Interviewer: The target is trafficking protein particle complex subunit 6A, from Sciuridae: MADAVLFEFLHTEMVAELWTPDPDPGSGGQKTCPSVLESMGFRVGQALGERLPRDTPAFREELDVLKFLCKDLWVAVFQKQMDGLRTNHQGTYVLQDNSFPLLVPMASGLQYLEEAPKFLAFTCGLLCGALHTLGFQSLVTASVAALPACKFQVVIQKP

The starting nanobody, numbered sequentially along its chain, is: EVQLVESGGGLVQPGGSLRLSCAASGRIFSNSPMAWYRQAPGKGRELVAGIGAFGRTEYADSVKGRFTISRDNAKNTLYLQMNSLRPEDTAVYYCAASAKIVYGALPFRESFFDYWGQGTLVTVSS

Structure prediction before any mutation:
């Protein structure tokens, strides 16, 4: 509980400090703020992908790695497991958290759904970084239909 | 409830240009993805271009460098500028929008899109 609360506070301050409110994004580019948070998440995810599997059995197949993300990694970071894991068995996975801790504080305000993306950047990087260390290149998409639930679509890219 | 209405389709000669517009009625969040899809006769519907949060764009390989997607959130309107048109671009073009807030790589499937327009025909022939 204390570690989860500390991370939540730290993440909130990271978003506040690193997210620049620029309403004019310019042509052809993404704002640097989401890139910074995503990059930080990627590096933390790489480290978690190296450290955490030392205490788990070797992965036999791709699905085992996604189960590790939903269980061991999610417990290490958020002190809970994902609520669902679905796959088309062709390299696409949907990881679901029905009460995602980083979105829970904004769920009490109905107008805050538009703000959700900045609270998803670090975690998308985290998933991507962990997968990269475990040997997979991936594309991660987070989606929110209703706060505080979040789905993470992970597409494993083939070499 | 959101309704999408496409306009700007028509007949054009190869090498010509068209600009498609998609006016949305109702609320679409600025961080919800919108896209253009197209369907040629006898073929499945395919992604042409998508636009997501913070101006992130994605294009089908066949249209890269020729087509430009943009959106005007104040007017609630999505655009597709189509240059250097080819006969292979002949199709009905559909505007699509999601009710979901999305971060990261743009959606890969039609299932991410909740609202669809009726389509506007683009014909490229001499």
């Amino acid at each position: 509980m204390a570690d989860a609360v500390l991370f939540e506070f730290l993440h909130t301050e990271m978003v506040a400090e690193l997210w620049t409110p620029d309403p004019d994004p310019g042509s052809g580019g993404q704002k640097t703020c989401p890139s910074v948070l995503e990059s930080m998440g990627f590096r933390v995810g790489q480290a978690l992908g190296e450290r955490l599997p030392r205490d788990t059995p070797a992965f036999r197949e791709e699905l085992d790695v996604l189960k590790f993300l939903c269980k061991d990694l999610w417990v290490a970071v958020f002190q809970k497991q994902m609520d669902g894991l679905r796959t088309n068995h062709q390299g696409t996975y949907v990881l679901q958290d029905n009460s995602f801790p980083l979105l829970v504080p904004m769920a009490s305000g109905l107008q805050y759904l538009e703000e959700a993306p900045k609270f998803l950047a670090f975690t998308c990087g985290l998933l991507c970084g962990a997968l990269h260390t475990l040997g997979f290149q991936s594309l991660v998409t987070a989606s929110v239909a209703a706060l505080p639930a979040c789905k993470f679509q992970v597409v494993i890219q083939k070499p | 409830e959101v309704q999408l209405v496409e306009s700007g389709g028509g007949l054009v000669q190869p090498g010509g240009s068209l600009r498609l517009s998609c006016a949305a009625s109702g609320r679409i969040f600025s961080n919800s993805p919108m896209a253009w899809y197209r369907q040629a006769p006898g073929k499945g519907r395919e992604l042409v271009a998508g636009i997501g949060a913070f101006g992130r764009t994605e294009y089908a390989d066949s249209v890269k460098g020729r087509f430009t997607i943009s959106r005007d959130n104040a007017k609630n309107t999505l655009y597709l500028q189509m240059n250097s048109l080819r006969p292979e671009d002949t199709a009905v073009y559909y505007c699509a929008a999601s009710a979901k807030i999305v971060y990261g790589a743009l959606p890969f499937r039609e299932s991410f899109f909740d609202y669809w327009g009726q389509g506007t025909l683009v014909t490229v022939s001499s």

Designer: All structures and binding outcomes here are computed predictions, not measurements.

Interviewer: The first round is V102K. How does the binder compare with the starting design?

Designer: It is predicted to bind better, so V102K enters the parent sequence. In CDR3, Val102 only grazes the target, whereas lysine packs against and hydrogen-bonds to Ser143 on a target strand. A longer, polar side chain seems to suit that hydroxyl. The pose also shifts, bringing binder Leu106 against target Leu139 and Thr141.

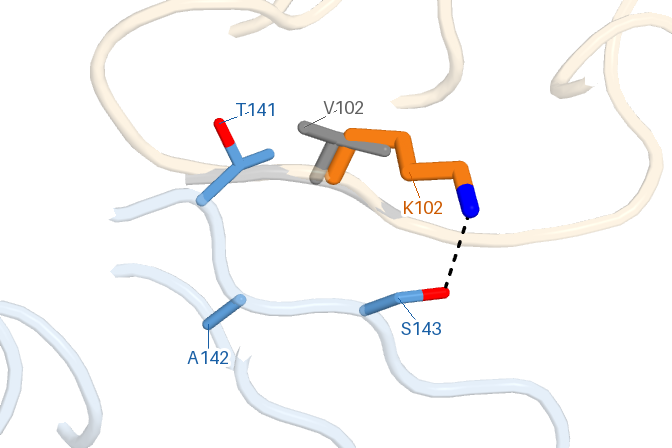
V102K near target Thr141, Ala142 and Ser143, with the old side chain gray, the new one orange and target residues blue. Each close-up shows one of several predicted models, with close polar atoms joined by dashes; some don't hold up in repeat predictions, and the text doesn't count them.

Interviewer: Is the E58D, F112Y variant a weaker or stronger partner?

Designer: Much weaker, the prediction suggests. In the parent sequence, Glu58 in CDR2 has no steady contact, while Phe112 in CDR3 rests on target Thr141 and Gln153. The variant cannot be placed reliably, so contacts cannot say which substitution is responsible.

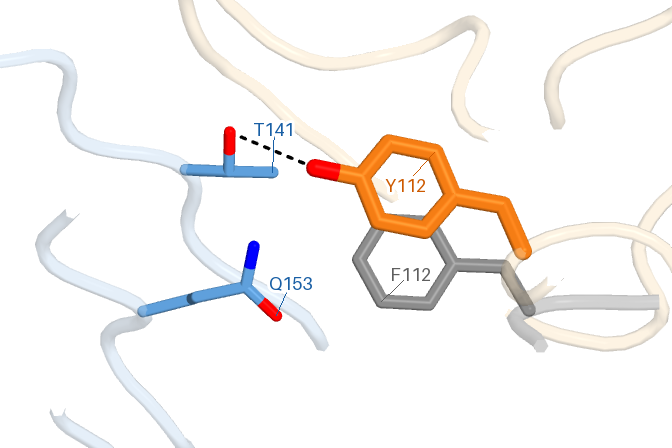
F112Y beside target Thr141 and Gln153.

Interviewer: What is the net effect of P107A?

Designer: A large predicted loss. Either residue at this CDR3 position merely brushes target Thr141, whose hydrogen bond to the binder backbone moves from Leu106 to Ala105. That hardly explains the loss; perhaps proline's rigid ring holds the loop in shape.

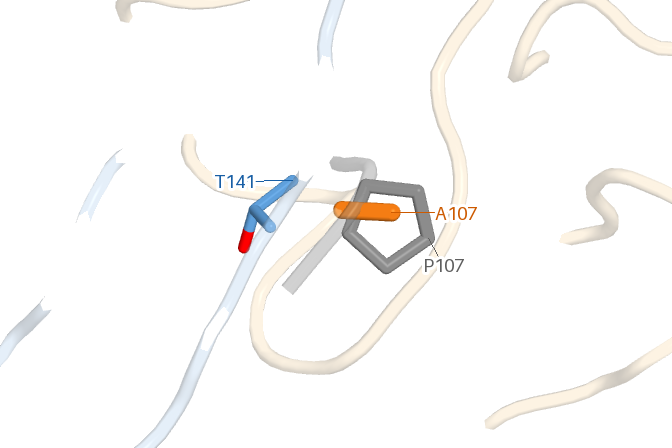
P107A beside target Thr141.

Interviewer: Following A105V and L106K, how does the binder compare with the parent sequence?

Designer: It is expected to bind far worse. In CDR3, Ala105 and Leu106 cover target Leu139, with Leu106 also reaching Val155, and their backbones hydrogen-bond to Val140 and Thr141. The variant has no dependable pose. Valine may crowd the strand, or lysine's charge may suit this hydrophobic patch poorly.

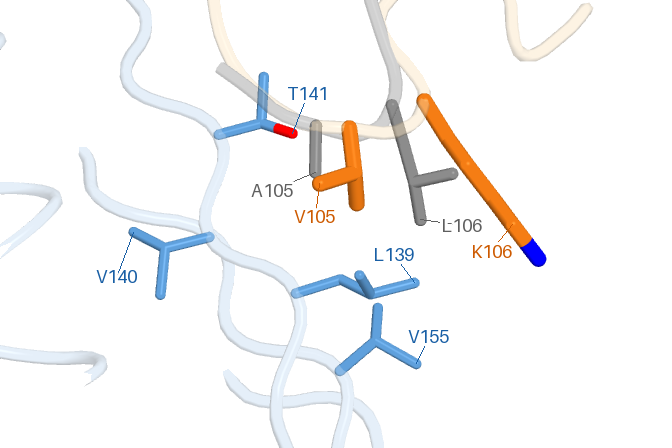
A105V and L106K laid onto the earlier design's pose, with target Leu139, Val140, Thr141 and Val155.

Interviewer: Does R56Y with T57N make a weaker or stronger partner?

Designer: A far weaker one, as modelled. In CDR2, Arg56 lies against target Gln30 and Thr57 hydrogen-bonds to the backbone of target Pro25. The pair may disturb those contacts, but the variant's placement is too uncertain to tell.

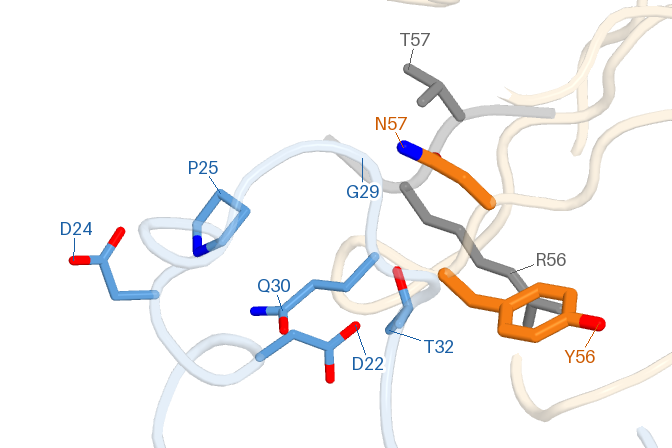
R56Y and T57N near target Pro25, Gly29, Gln30 and Thr32.

Interviewer: What is the net effect of K100E?

Designer: A predicted gain, and the substitution is carried forward. This CDR3 position still packs against target Val144 and Ala145, but glutamate adds a salt bridge to target Lys151, plausibly replacing repulsion between lysines with attraction. Binder Arg56 and Arg109 also gain hydrogen bonds to target Thr32 and Gln153, respectively.

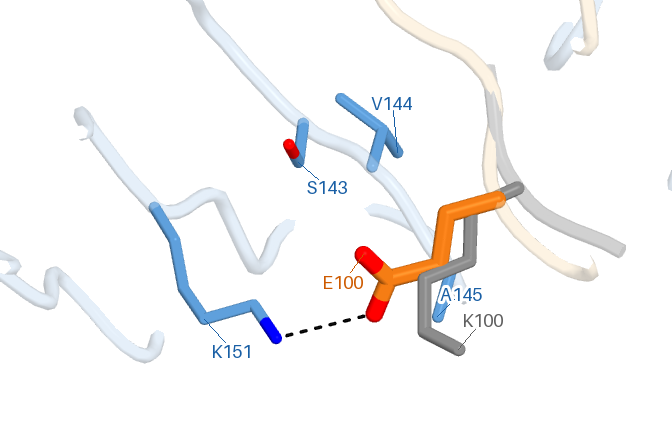
K100E with target Val144, Ala145 and Lys151.

Interviewer: How does the binder fare after S30R and I101L?

Designer: It is predicted to bind worse. In CDR1, Arg30 keeps the backbone hydrogen bond to target Glu114 but lacks serine's side-chain bond, and neighboring Asn31 loses a bond to that glutamate too. In CDR3, Leu101 retains isoleucine's contacts. That hints at S30R, though neither substitution is isolated.

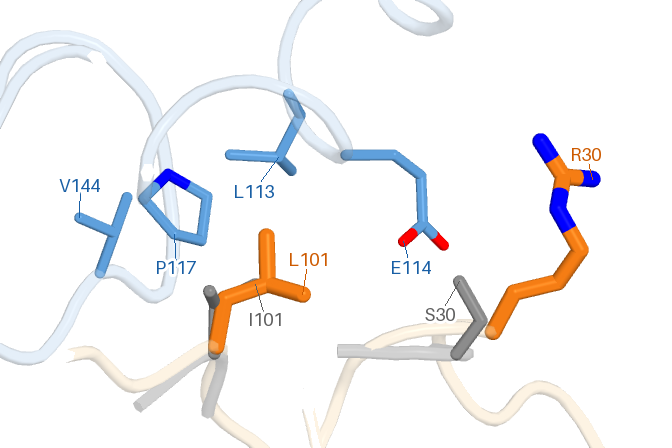
S30R and I101L with target Leu113, Glu114, Pro117 and Val144.

Interviewer: Is the F29L, Y103W variant weaker or stronger?

Designer: Stronger in the prediction, and both join the parent sequence. Leu29 in CDR1 keeps phenylalanine's contacts with target Leu113 and Glu114. Trp103 in CDR3 gives up tyrosine's hydrogen bond to target Glu38 but still sits among Trp19, Glu38, Pro117 and Ala121. Its larger ring may fill that site better, although the credit cannot be divided.

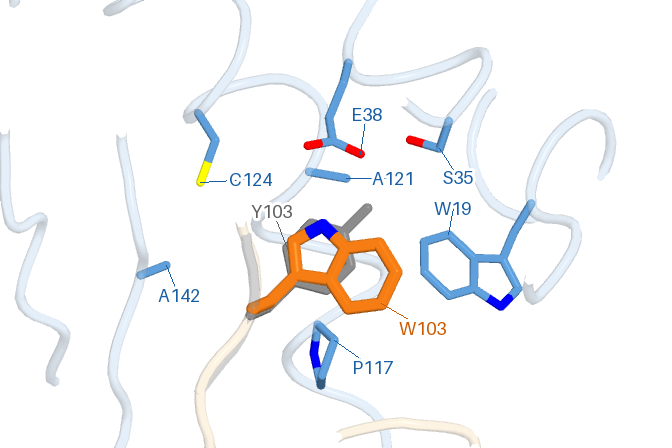
Y103W among target Trp19, Glu38, Pro117 and Ala121.

Interviewer: What do F54T and E100D do to binding overall?

Designer: They give a computed net loss. In CDR2, Thr54 still meets target Trp19 and Pro21 but no longer reaches Pro117 and Lys118. Binder Asp100 keeps the negative charge yet loses the salt bridge to target Lys151. Both side chains may simply be too short.

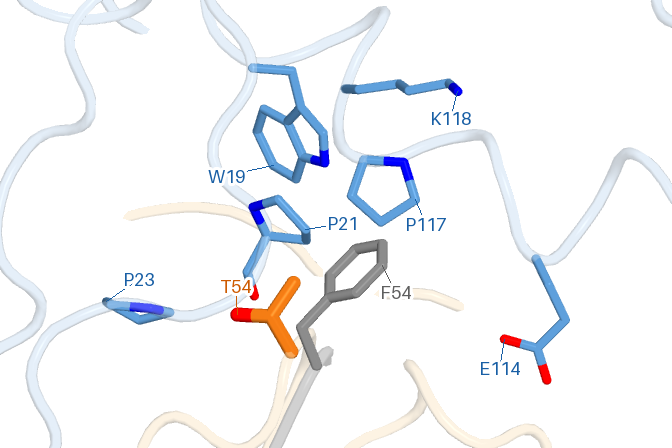
F54T with target Trp19, Pro21, Pro117 and Lys118.

Interviewer: With F112Y alone, how does the binder compare?

Designer: It is predicted to bind comparably, so the parent sequence keeps phenylalanine. Tyrosine holds on to target Gln153 but leaves Thr141, while binder Arg109 moves from target Gln153 to Val155. The earlier loss with E58D therefore probably reflects that substitution or the combination, though the parent sequence has since changed.

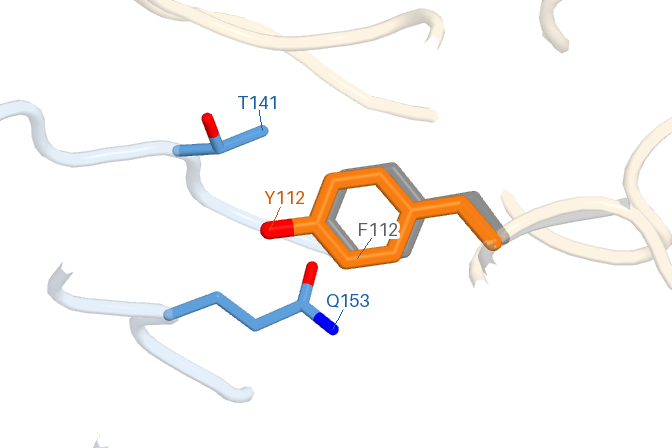
F112Y with target Thr141 and Gln153.

Interviewer: Is the partner weaker or stronger with N31D and W103Y?

Designer: Much weaker, by prediction. Binder Asn31 hydrogen-bonds to the backbone and side chain of target Glu114; aspartate only rests against it and Pro117. Binder Tyr103 regains its bond to target Glu38. Since tyrosine is tolerated in earlier rounds, I suspect the lost Asn31 bonds and the adjacent negative charges, though losing tryptophan may contribute.

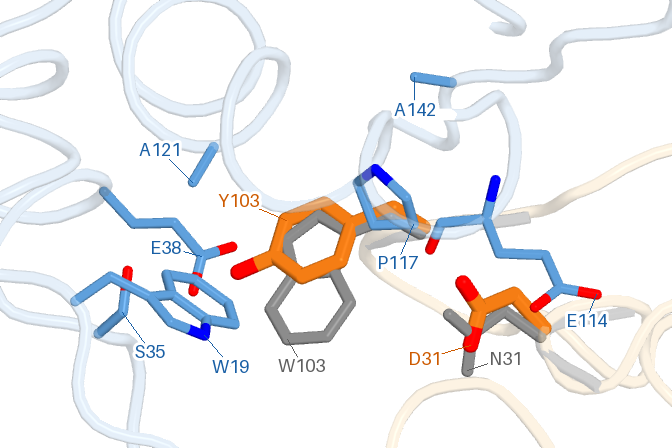
N31D and W103Y with target Trp19, Glu38, Glu114 and Pro117.

Interviewer: What is the net effect of S30P?

Designer: A loss in modelled binding. Ser30's backbone hydrogen-bonds to target Glu114, while proline, which has no amide hydrogen to donate, scarcely meets it. Binder Leu29 and Asn31 also lose contacts with that glutamate, suggesting the disturbance spreads along CDR1.

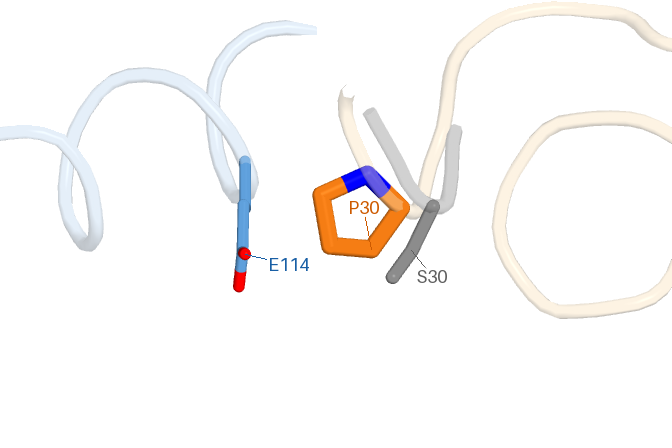
S30P beside target Glu114.

Interviewer: Following A53E and A105I, how does binding compare?

Designer: It is predicted to be far worse. Ala53 in CDR2 lightly touches target Pro117, and binder Ala105 pairs its backbone with target Val140. No trustworthy pose emerges for the variant. Both rounds that put a branched residue at 105 go badly, which fits crowding, but each includes another substitution.

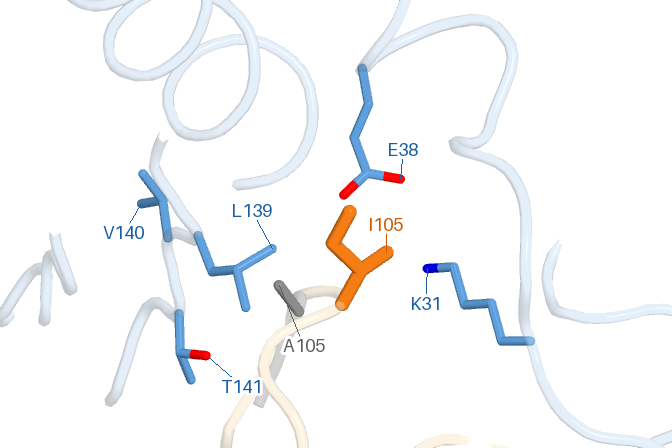
A105I near target Leu139, Val140 and Thr141.

Interviewer: Is the E100Y variant a weaker or stronger partner?

Designer: Weaker, it appears from the prediction. Tyrosine lies along target Ser143, Val144 and Ala145 but cannot form the salt bridge to Lys151. Broader packing apparently does not make up for the missing charge pair.

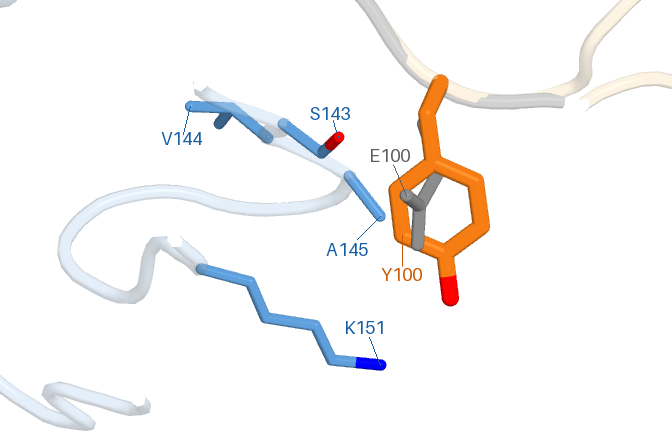
E100Y with target Ser143, Val144, Ala145 and Lys151.

Interviewer: And the net effect of A53I?

Designer: A large computed loss. Isoleucine packs against target Pro117, which alanine only skims, but binder Phe54 loses Pro117 and Lys118, and binder Arg56 loses its hydrogen bond to the backbone of target Cys33. Extra bulk here seems to displace useful neighbors.

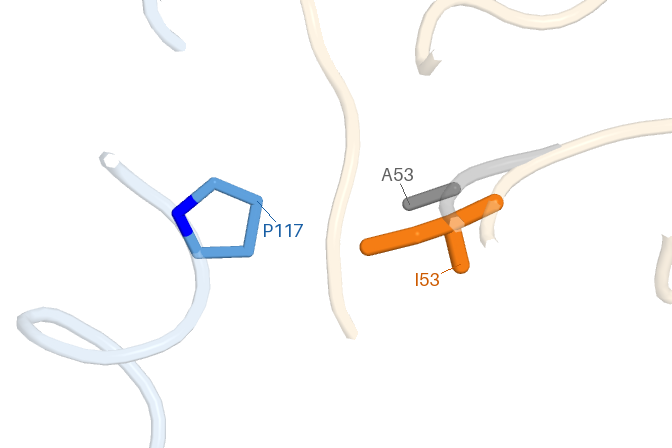
A53I beside target Pro117.

Interviewer: How does the binder compare after F54E and F112M?

Designer: It is expected to bind far worse. Binder Phe54 spans target Trp19, Pro21, Pro117 and Lys118, and binder Phe112 covers target Thr141 and Gln153. Without these rings, the pose is unresolved. A carboxylate is probably a poor match for the largely nonpolar surface around position 54, though methionine may matter too.

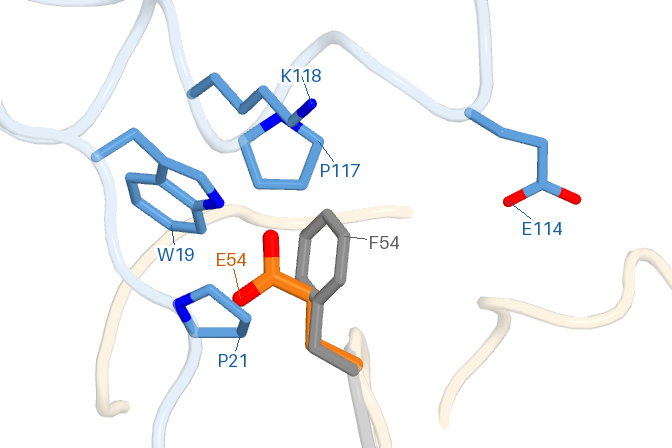
F54E laid onto the earlier design's pose, with target Trp19, Pro21, Pro117 and Lys118.

Interviewer: Do E100S and I101F give a weaker or stronger partner?

Designer: A much weaker one, as predicted. Ser100 loses the salt bridge to target Lys151. Phe101 keeps its backbone pairing with target Val144, but its packing leaves Glu114 and extends to Ala116 and Val144. The lost charge fits the other results at 100, and the bulky ring may add strain.

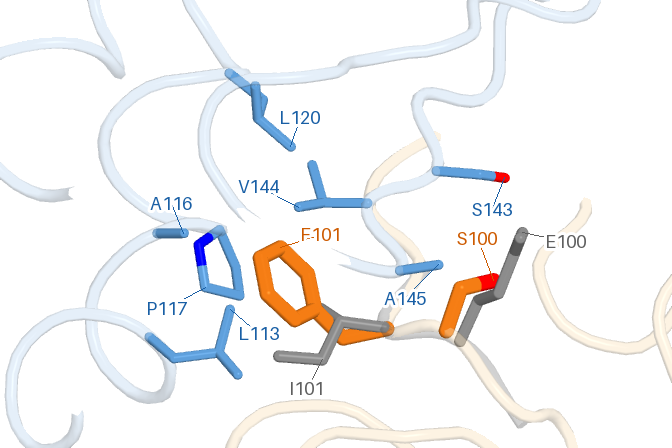
E100S and I101F with target Leu113, Ala116, Pro117, Val144 and Ala145.

Interviewer: What is the net effect of T57N alone?

Designer: Essentially none is predicted, and threonine stays. Thr57 now only brushes target Gly29, Gln30 and Lys31, and asparagine is similarly loose near Pro25 and Gly26. This points to R56Y, or the pairing, for the earlier loss, although that round has a different parent sequence.

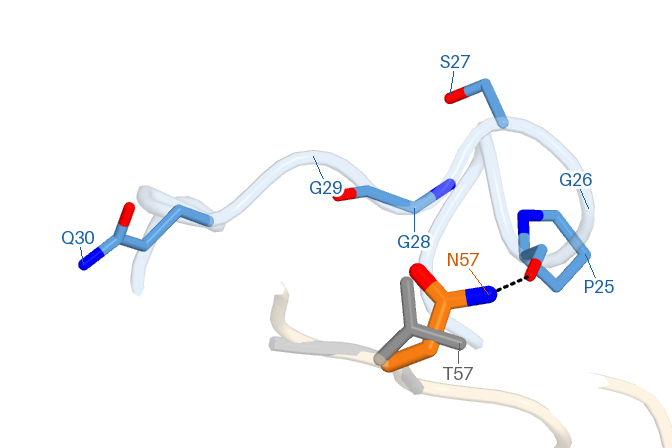
T57N near target Pro25, Gly26, Gly29 and Gln30.

Interviewer: Which design is best overall?

Designer: The one carrying F29L, K100E, V102K and Y103W, with a confidently modelled interface and far better predicted binding than the start: EVQLVESGGGLVQPGGSLRLSCAASGRILSNSPMAWYRQAPGKGRELVAGIGAFGRTEYADSVKGRFTISRDNAKNTLYLQMNSLRPEDTAVYYCAASAEIKWGALPFRESFFDYWGQGTLVTVSS

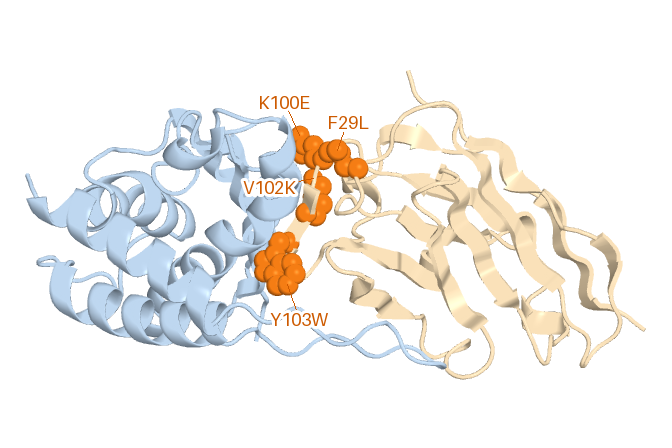
The final complex, with the target pale blue, the binder pale orange and side chains that differ from the start as orange spheres.

Interviewer: What does this target want from a binder?

Designer: The predictions favor a CDR3 whose backbone pairs with target Val144, Ala142 and Val140 through positions 101, 103 and 105. Along it, they favor glutamate at 100 to reach target Lys151, a long polar residue at 102 for target Ser143, a large aromatic at 103, and aliphatic side chains at 101 and 106. In CDR1, they favor a hydrophobic residue at 29, with Ser30 and Asn31 hydrogen-bonding to target Glu114. In CDR2, they favor a small residue at 53 beside an aromatic at 54.

They disfavor proline at 30, bulk at 53, and removing Pro107 or the salt bridge at 100. Less certainly, because the evidence comes from paired substitutions, they argue for keeping Arg56 and Glu58 and avoiding acids at 31 and 54, branching at 105 and charge at 106.